Client: An arginine on one of the target's helices meets a glutamate, a threonine and a tyrosine from my 90-residue minibinder. The target is a YbjN domain-containing protein from Myxococcota, possibly just one domain of it.

Target: MRDGAAAWEIRGVLDEIIRSAAQLLDAPVQKEGDSWFIDVWVFLDPHDESVEPRRQIVQLFGGESGDLLYLSSTIGPYEEGMALADMLRGMVGALHCSLHLAKGPDGAESLRVASAIETDDLDPERLSKRVREVAVFADRFEADLFGRDVDVR

Starting binder: MRLVDFRLRFEDNNGDWYEAEATVLLDDDDDGDRPVSVVVYLIPGGDVDDDLYDELLEAIREFAEDNDLDFSDDDIEAIARARLRSRKRR

Modelled complex:
Amino acid sequence: MRDGAAAWEIRGVLDEIIRSAAQLLDAPVQKEGDSWFIDVWVFLDPHDESVEPRRQIVQLFGGESGDLLYLSSTIGPYEEGMALADMLRGMVGALHCSLHLAKGPDGAESLRVASAIETDDLDPERLSKRVREVAVFADRFEADLFGRDVDVR
Amino acid sequence: MRLVDFRLRFEDNNGDWYEAEATVLLDDDDDGDRPVSVVVYLIPGGDVDDDLYDELLEAIREFAEDNDLDFSDDDIEAIARARLRSRKRR
């Protein structure tokens, strides 16, 4: 079992790496509590210039042991009858991420794209690639499930 | 769907080189390898991206050929335009 001093040192190293990855993404980053949030611009339909790009938020947080950094991005609320099988088929080409159902503090479930990356020898470029993967899949599924017009807010 | 990470290198007329990365989500249905979402960044920042459009197009085309991606000219232009649109939205 690692002591608390080691956990604090790992979080300091992660903060630097996460902020550097956000700089590579040209993306804002904010730390709130034990989590970092990166706002990634995604071009949902690159062939249609009238479709505005979307901001997809990726949450990052460290595991208790410090061996893993977790990434999560929300697709939307879970509703009974969703085409989950089609979403799973859409993930067949995912390199490093998966679909998750997660409960929030209010007990409501949401669909998320999630990943975990090892913190050993982690660098900003490798982290930025993982953030991009999570963001593009989450945004694509959000558009497919909740309509391409969600950007009209 | 499948994901491809583009790593592009190209030069301007002064011999200065640039590097860009893109994460592109492809739809692998009957239309082949068509880009449906793009996340783009440029590792060395540059205010000259509008002046480098032709060089960016060629870099994307060469990457696609090197990786056996069957992109149309429209697909290549879409990826390049996403980079320019990303810069203008900062």

Consultant: That is target R132. Nearby, the binder's third strand pairs with a target strand at F43, and its second helix lies across the loop that follows. All structures and outcomes here are computed, and only experiments could confirm them.

Client: Take the binder edits T23→S + D75→S. T23 hydrogen-bonds to target R132 and rests against V136, while D75 hydrogen-bonds to target H47.

Consultant: The pair is predicted to improve binding and becomes the parent sequence. Both serines keep those hydrogen bonds, though S23 leaves target V136. Binder V36 gains a backbone bond with target D45, so the smaller side chains may let the strands settle together.

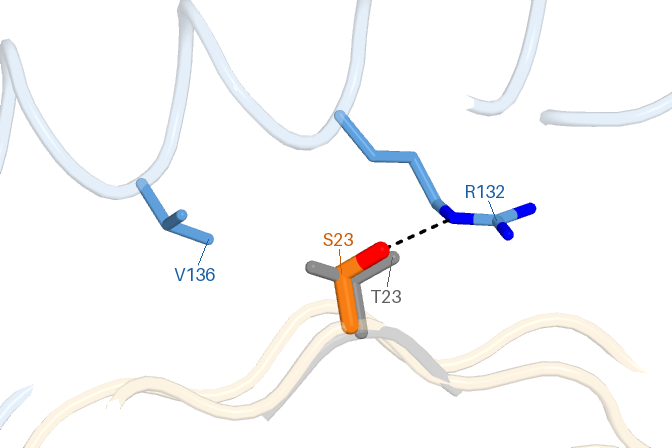
T23→S beside target R132 and V136, with the old side chain gray, the new one orange and target residues blue. Here and below, any dashes link polar atoms that lie close in one sampled model; the discussion ignores those that don't recur across predictions.

Client: What about V38→I + I43→R? V38 pairs with target F43 through the backbone and touches P46; loop residue I43 has no lasting contact.

Consultant: This variant is predicted to be neutral, so the parent stays. I38 repeats valine's contacts, and R43 lies against target L24 without finding a charged partner.

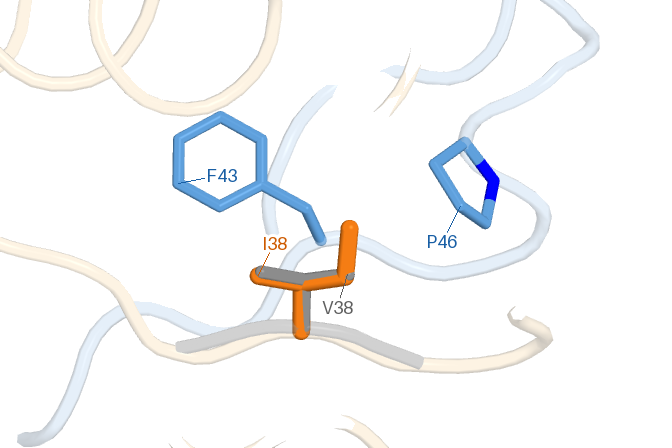
V38→I with target F43 and P46.

Client: And D5→Q + P35→W + V38→M + Y41→W? Y41 leans on target L24 and L25, and V38 sits in the strand pairing. D5 grazes target K129 and R132, and P35 grazes P46 and H47.

Consultant: The calculation disfavors it and finds no reliable pose. All the replacements are larger, so crowding is plausible, but none can be singled out.

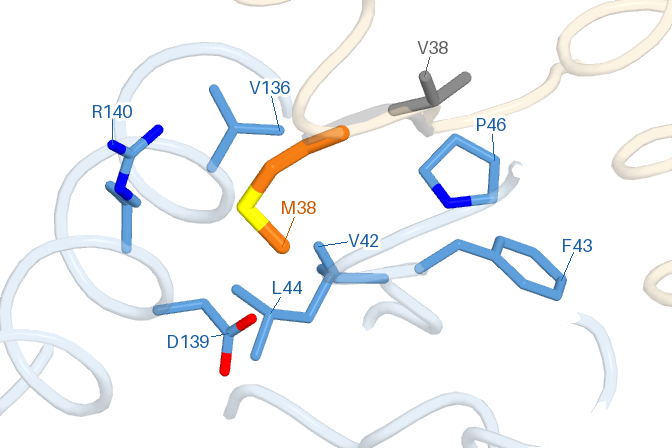
V38→M among target V42, F43, L44, P46, V136 and R140.

Client: Consider M1→Y + S37→W + R81→Q. M1 nestles against target F137, R140 and F141, S37 skims the target's strand and helix, and R81 forms a salt bridge with target E49.

Consultant: Predicted affinity falls sharply, and the binder has no dependable placement. Tryptophan may not fit at 37, and glutamine lacks the charge for that salt bridge.

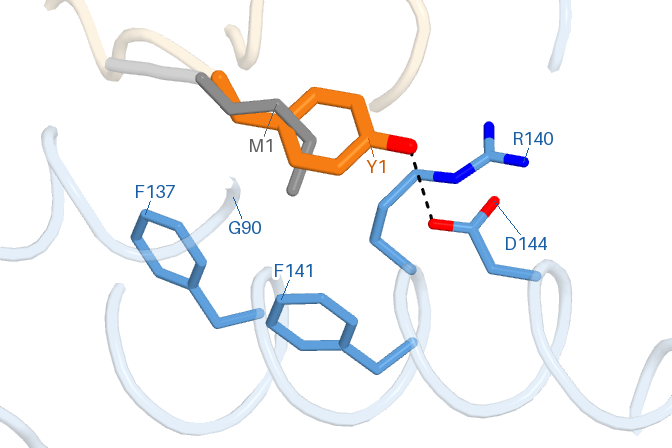
M1→Y near target G90, F137, R140 and F141.

Client: How does V38→I + Y41→S fare? V38 touches target F43 and P46, and Y41 covers target L24 and L25.

Consultant: It is more likely to bind, by the model, and is the new parent sequence. S41 hydrogen-bonds to target R132, and binder L42 gains a backbone bond with target L24. Since I38 also appears in the neutral variant, I suspect that removing the ring lets this loop approach.

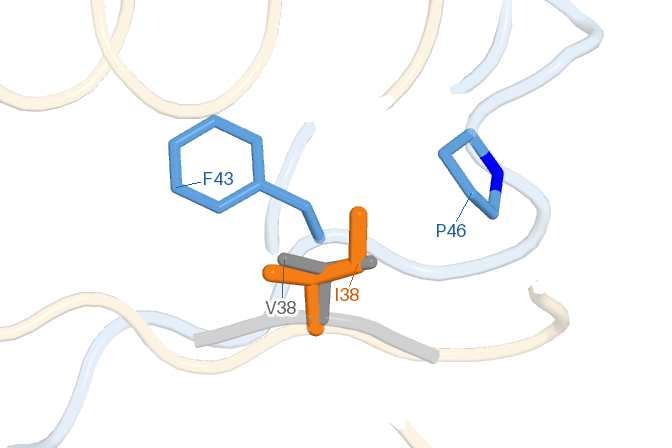
V38→I next to target F43 and P46.

Client: Next is E21→D + R34→N + S41→D + R85→V. E21 and S41 both bond to target R132, R34 touches target H47, and R85 spans target F43 and the V51 backbone.

Consultant: These edits are predicted to impair binding severely, leaving no trustworthy pose. The shorter side chains at 21, 34 and 85 probably cannot reach their partners.

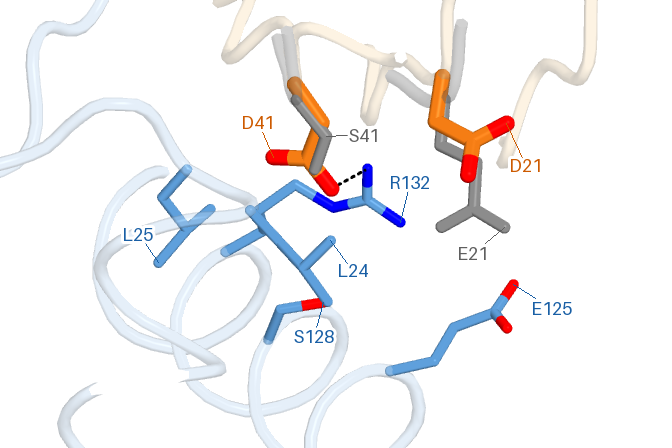
S41→D and E21→D around target L24, L25, E125, S128 and R132.

Client: What of E19→D + S37→A? E19 makes no stable contact, and S37 only brushes the target around V42 and R140.

Consultant: The calculation disfavors the pair. A37 is still only loosely in contact, while binder V36 loses its bond to target D45 and binder S86 leaves target F43. The contacts don't reveal which edit is responsible.

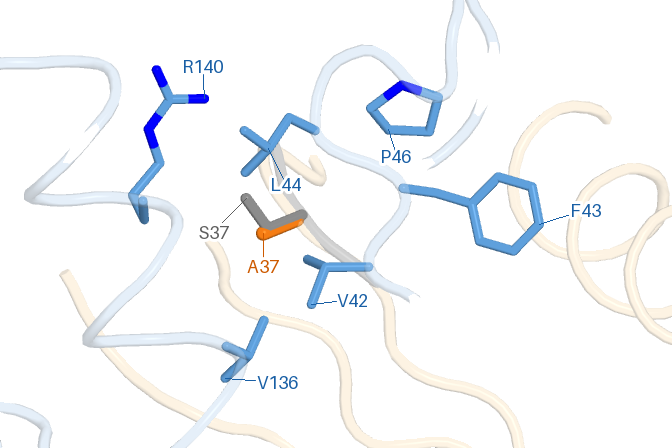
S37→A amid target V42, F43, L44, P46, V136 and R140.

Client: Now D47→P + A82→V + R89→H. D47 is off the interface, A82 sits on target F43, and R89 lies against target W41 and P53.

Consultant: That is predicted to be strongly deleterious. V82 stays on target F43, but H89 disengages and the bonds to the target's D45 and V51 backbones disappear. Proline may distort its loop and shift the binder.

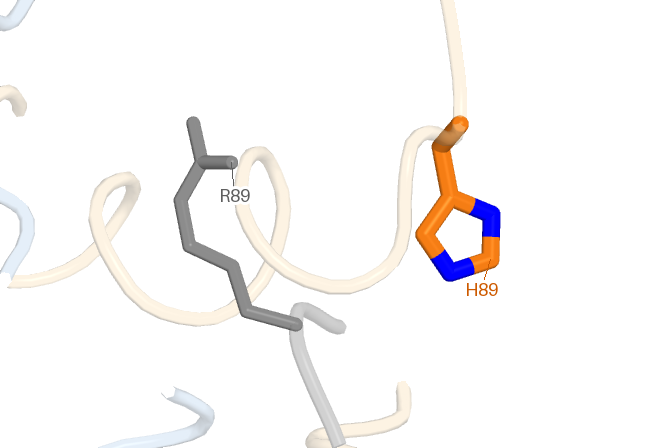
R89→H with the old binder overlaid on the new pose and no target residue close enough to draw.

Client: And S37→A + I43→R + S86→A? S37 lightly touches target R140 and its neighbors, I43 has no regular partner, and S86 meets target F43.

Consultant: Predicted affinity rises, and all three edits enter the parent sequence. A37 packs against target R140, A86 offers a methyl group to target F43, and R43 forms a salt bridge with target E125. Binder S41 switches from target R132 to the L24 backbone. Both A37 and R43 appear earlier without a gain, so their value probably depends on context.

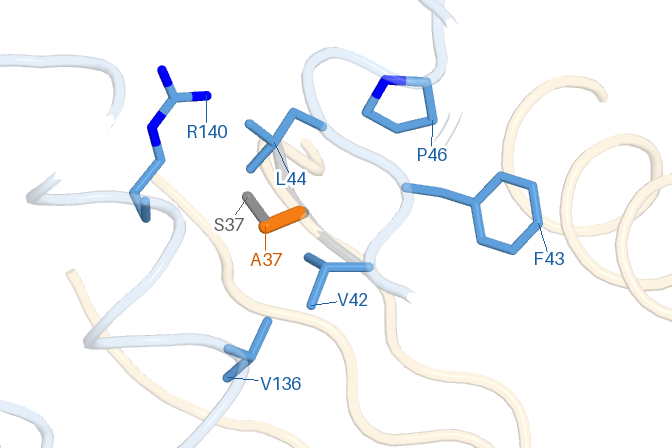
S37→A facing target V42, F43, L44, P46, V136 and R140.

Client: Try D5→N + N14→D + A82→V + R89→H. D5 touches target K129, N14 is off the interface, A82 rests on target F43, and R89 on target W41.

Consultant: The calculation favors this variant, which takes over as the parent sequence. N5 stays by target K129 and D14 remains free. V82 covers target F43 and P46, and H89 meets target W41 and P53, plausibly filling that nonpolar surface better. The earlier loss with these two edits may therefore reflect P47 or the different parent.

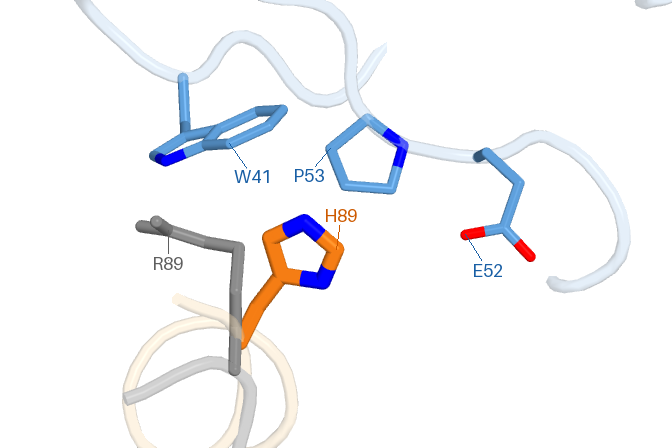
R89→H alongside target W41, E52 and P53.

Client: What happens with S23→T + P35→A + V82→Y + H89→Y? S23 bonds to target R132, P35 skims target P46 and H47, V82 covers target F43 and P46, and H89 touches target W41 and P53.

Consultant: The binder is far less likely to bind, by the model. T23 adds target V136 and A35 meets P46. Y82 reaches target W41 and P53, while Y89 loses contact, as though displaced by it. Binder L3 also loses its backbone bond to target G93, suggesting a wider shift.

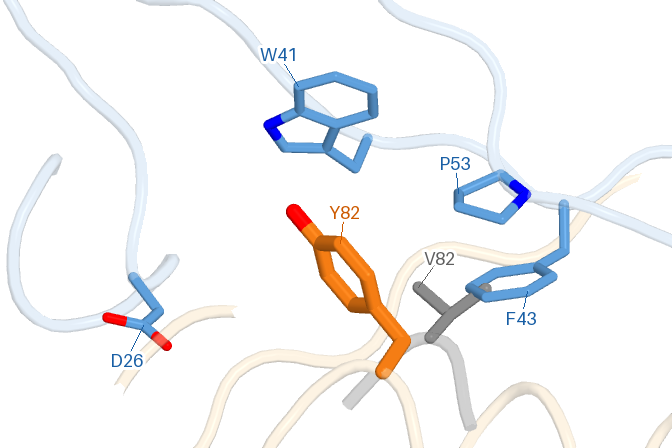
V82→Y with target D26, W41, F43 and P53, the old binder overlaid on the new pose.

Client: Then W17→R + E21→D + S75→D + H89→R? W17 is away from the target, E21 pairs with target R132, S75 bonds to target H47, and H89 lies on target W41 and P53.

Consultant: Predicted affinity falls steeply, although R89 adds a salt bridge to target E52 and D75 keeps the bond to H47. D21 hardly reaches target R132, and binder L42 loses its bond to target L24. Those losses may outweigh the gain.

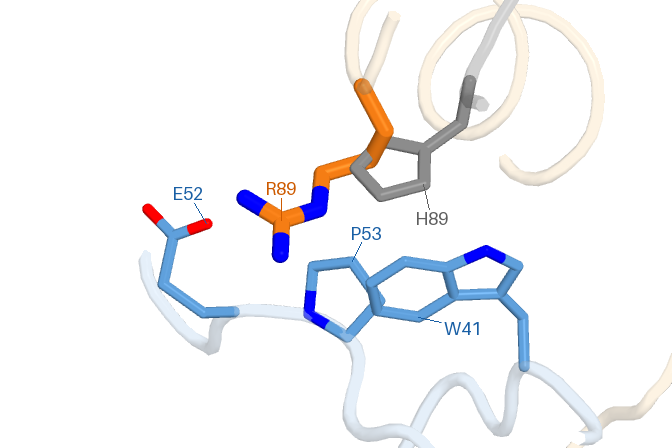
H89→R near target W41, E52 and P53.

Client: What about E21→D + K88→E? E21 has its salt bridge to target R132, and K88 has no consistent contact.

Consultant: This is predicted to impair binding. E88 stays unengaged and the salt bridge is gone. Aspartate keeps the charge but is a methylene shorter, so reach seems to matter.

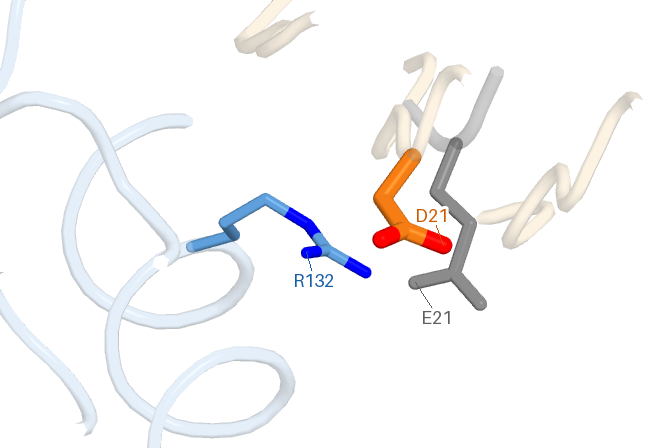
E21→D opposite target R132.

Client: And N13→P + D30→G + L69→V, all loop residues without lasting target contacts?

Consultant: The model rates it less likely to bind. The replacements also stay off the target, so contacts don't explain the result; the binder's own fold may be affected.

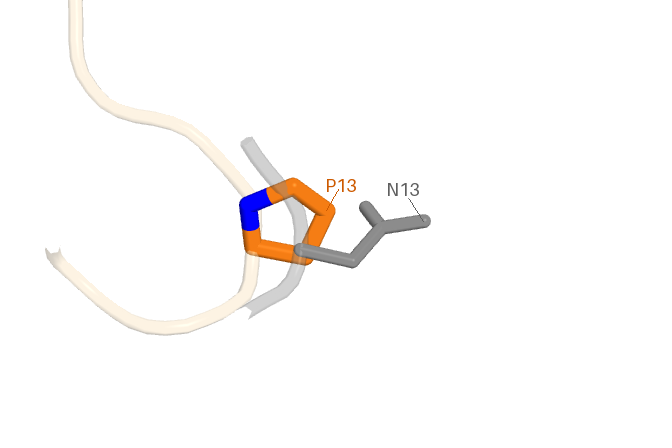
N13→P, with no target residue near enough to draw.

Client: How about W17→R + D50→P? Neither original residue engages the target.

Consultant: They are predicted to be deleterious together. Neither gains a contact, and binder H89 slips off target W41, perhaps an indirect effect of altering the scaffold.

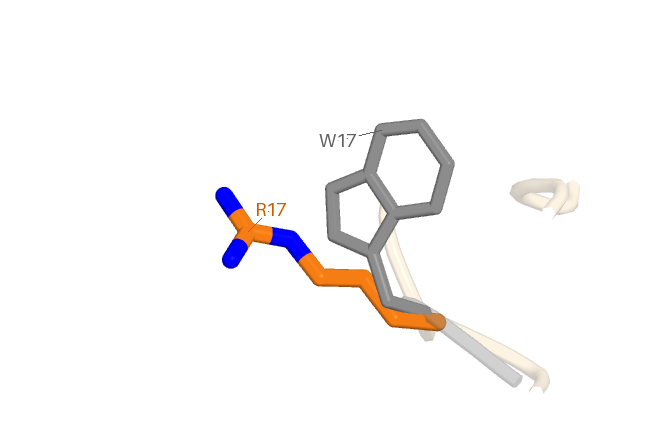
W17→R, too far from the target for any of its residues to appear.

Client: Take D14→N + E21→Q + V40→A. D14 is free, E21 pairs with target R132, and V40 grazes target L25 and R132.

Consultant: The calculation disfavors this variant. Q21 hydrogen-bonds to target E125 and R132 but cannot form a salt bridge. N14 and A40 are out of contact, and binder L42 loses its bond to target L24. Either the missing charge or looser packing could be responsible.

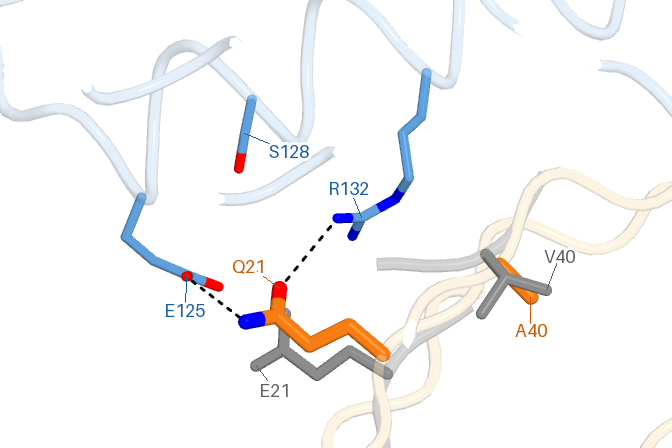
E21→Q and V40→A near target E125, S128 and R132.

Client: Which design is best overall?

Consultant: The one carrying D5→N + N14→D + T23→S + S37→A + V38→I + Y41→S + I43→R + D75→S + A82→V + S86→A + R89→H. It is far more likely to bind than the start, by the model, and its interface is confidently predicted.

Final binder: MRLVNFRLRFEDNDGDWYEAEASVLLDDDDDGDRPVAIVVSLRPGGDVDDDLYDELLEAIREFAEDNDLDFSDDSIEAIARVRLRARKHR

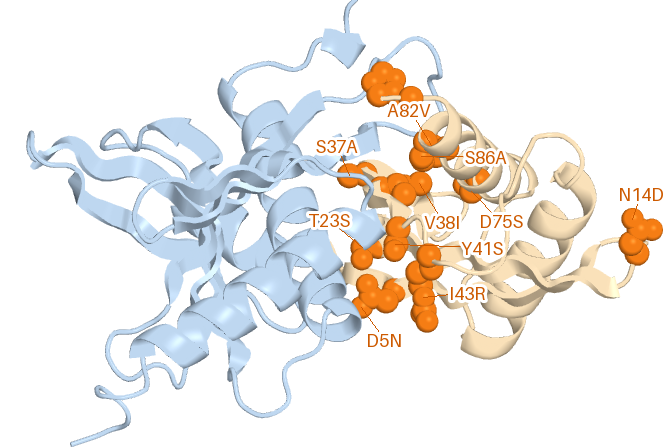
The final complex, with the target pale blue, the binder pale orange and side chains that differ from the start as orange spheres.

Client: So what does this target want from a binder?

Consultant: The predictions favor backbone pairing from binder V36, I38 and L42 to target D45, F43 and L24, with small residues at 37 and 41. Target R132 is best served by glutamate at 21, supported by serine at 23, and target E125 by arginine at 43. Nonpolar binder M1, L3 and L25 cover the patch around target F137, and V39 rests between the target's strand and helix.

On the binder's second helix and just beyond it, they favor compact V82 and A86 over target F43, and H89 against W41 and P53. Binder S75 bonds to target H47, while long R81 and R85 reach target E49 and the V51 backbone.

They disfavor variants that shorten or neutralize E21, put large aromatics at 37, 41 or 82, or add prolines to the loops. These edits always come with others, so each individual preference remains an inference.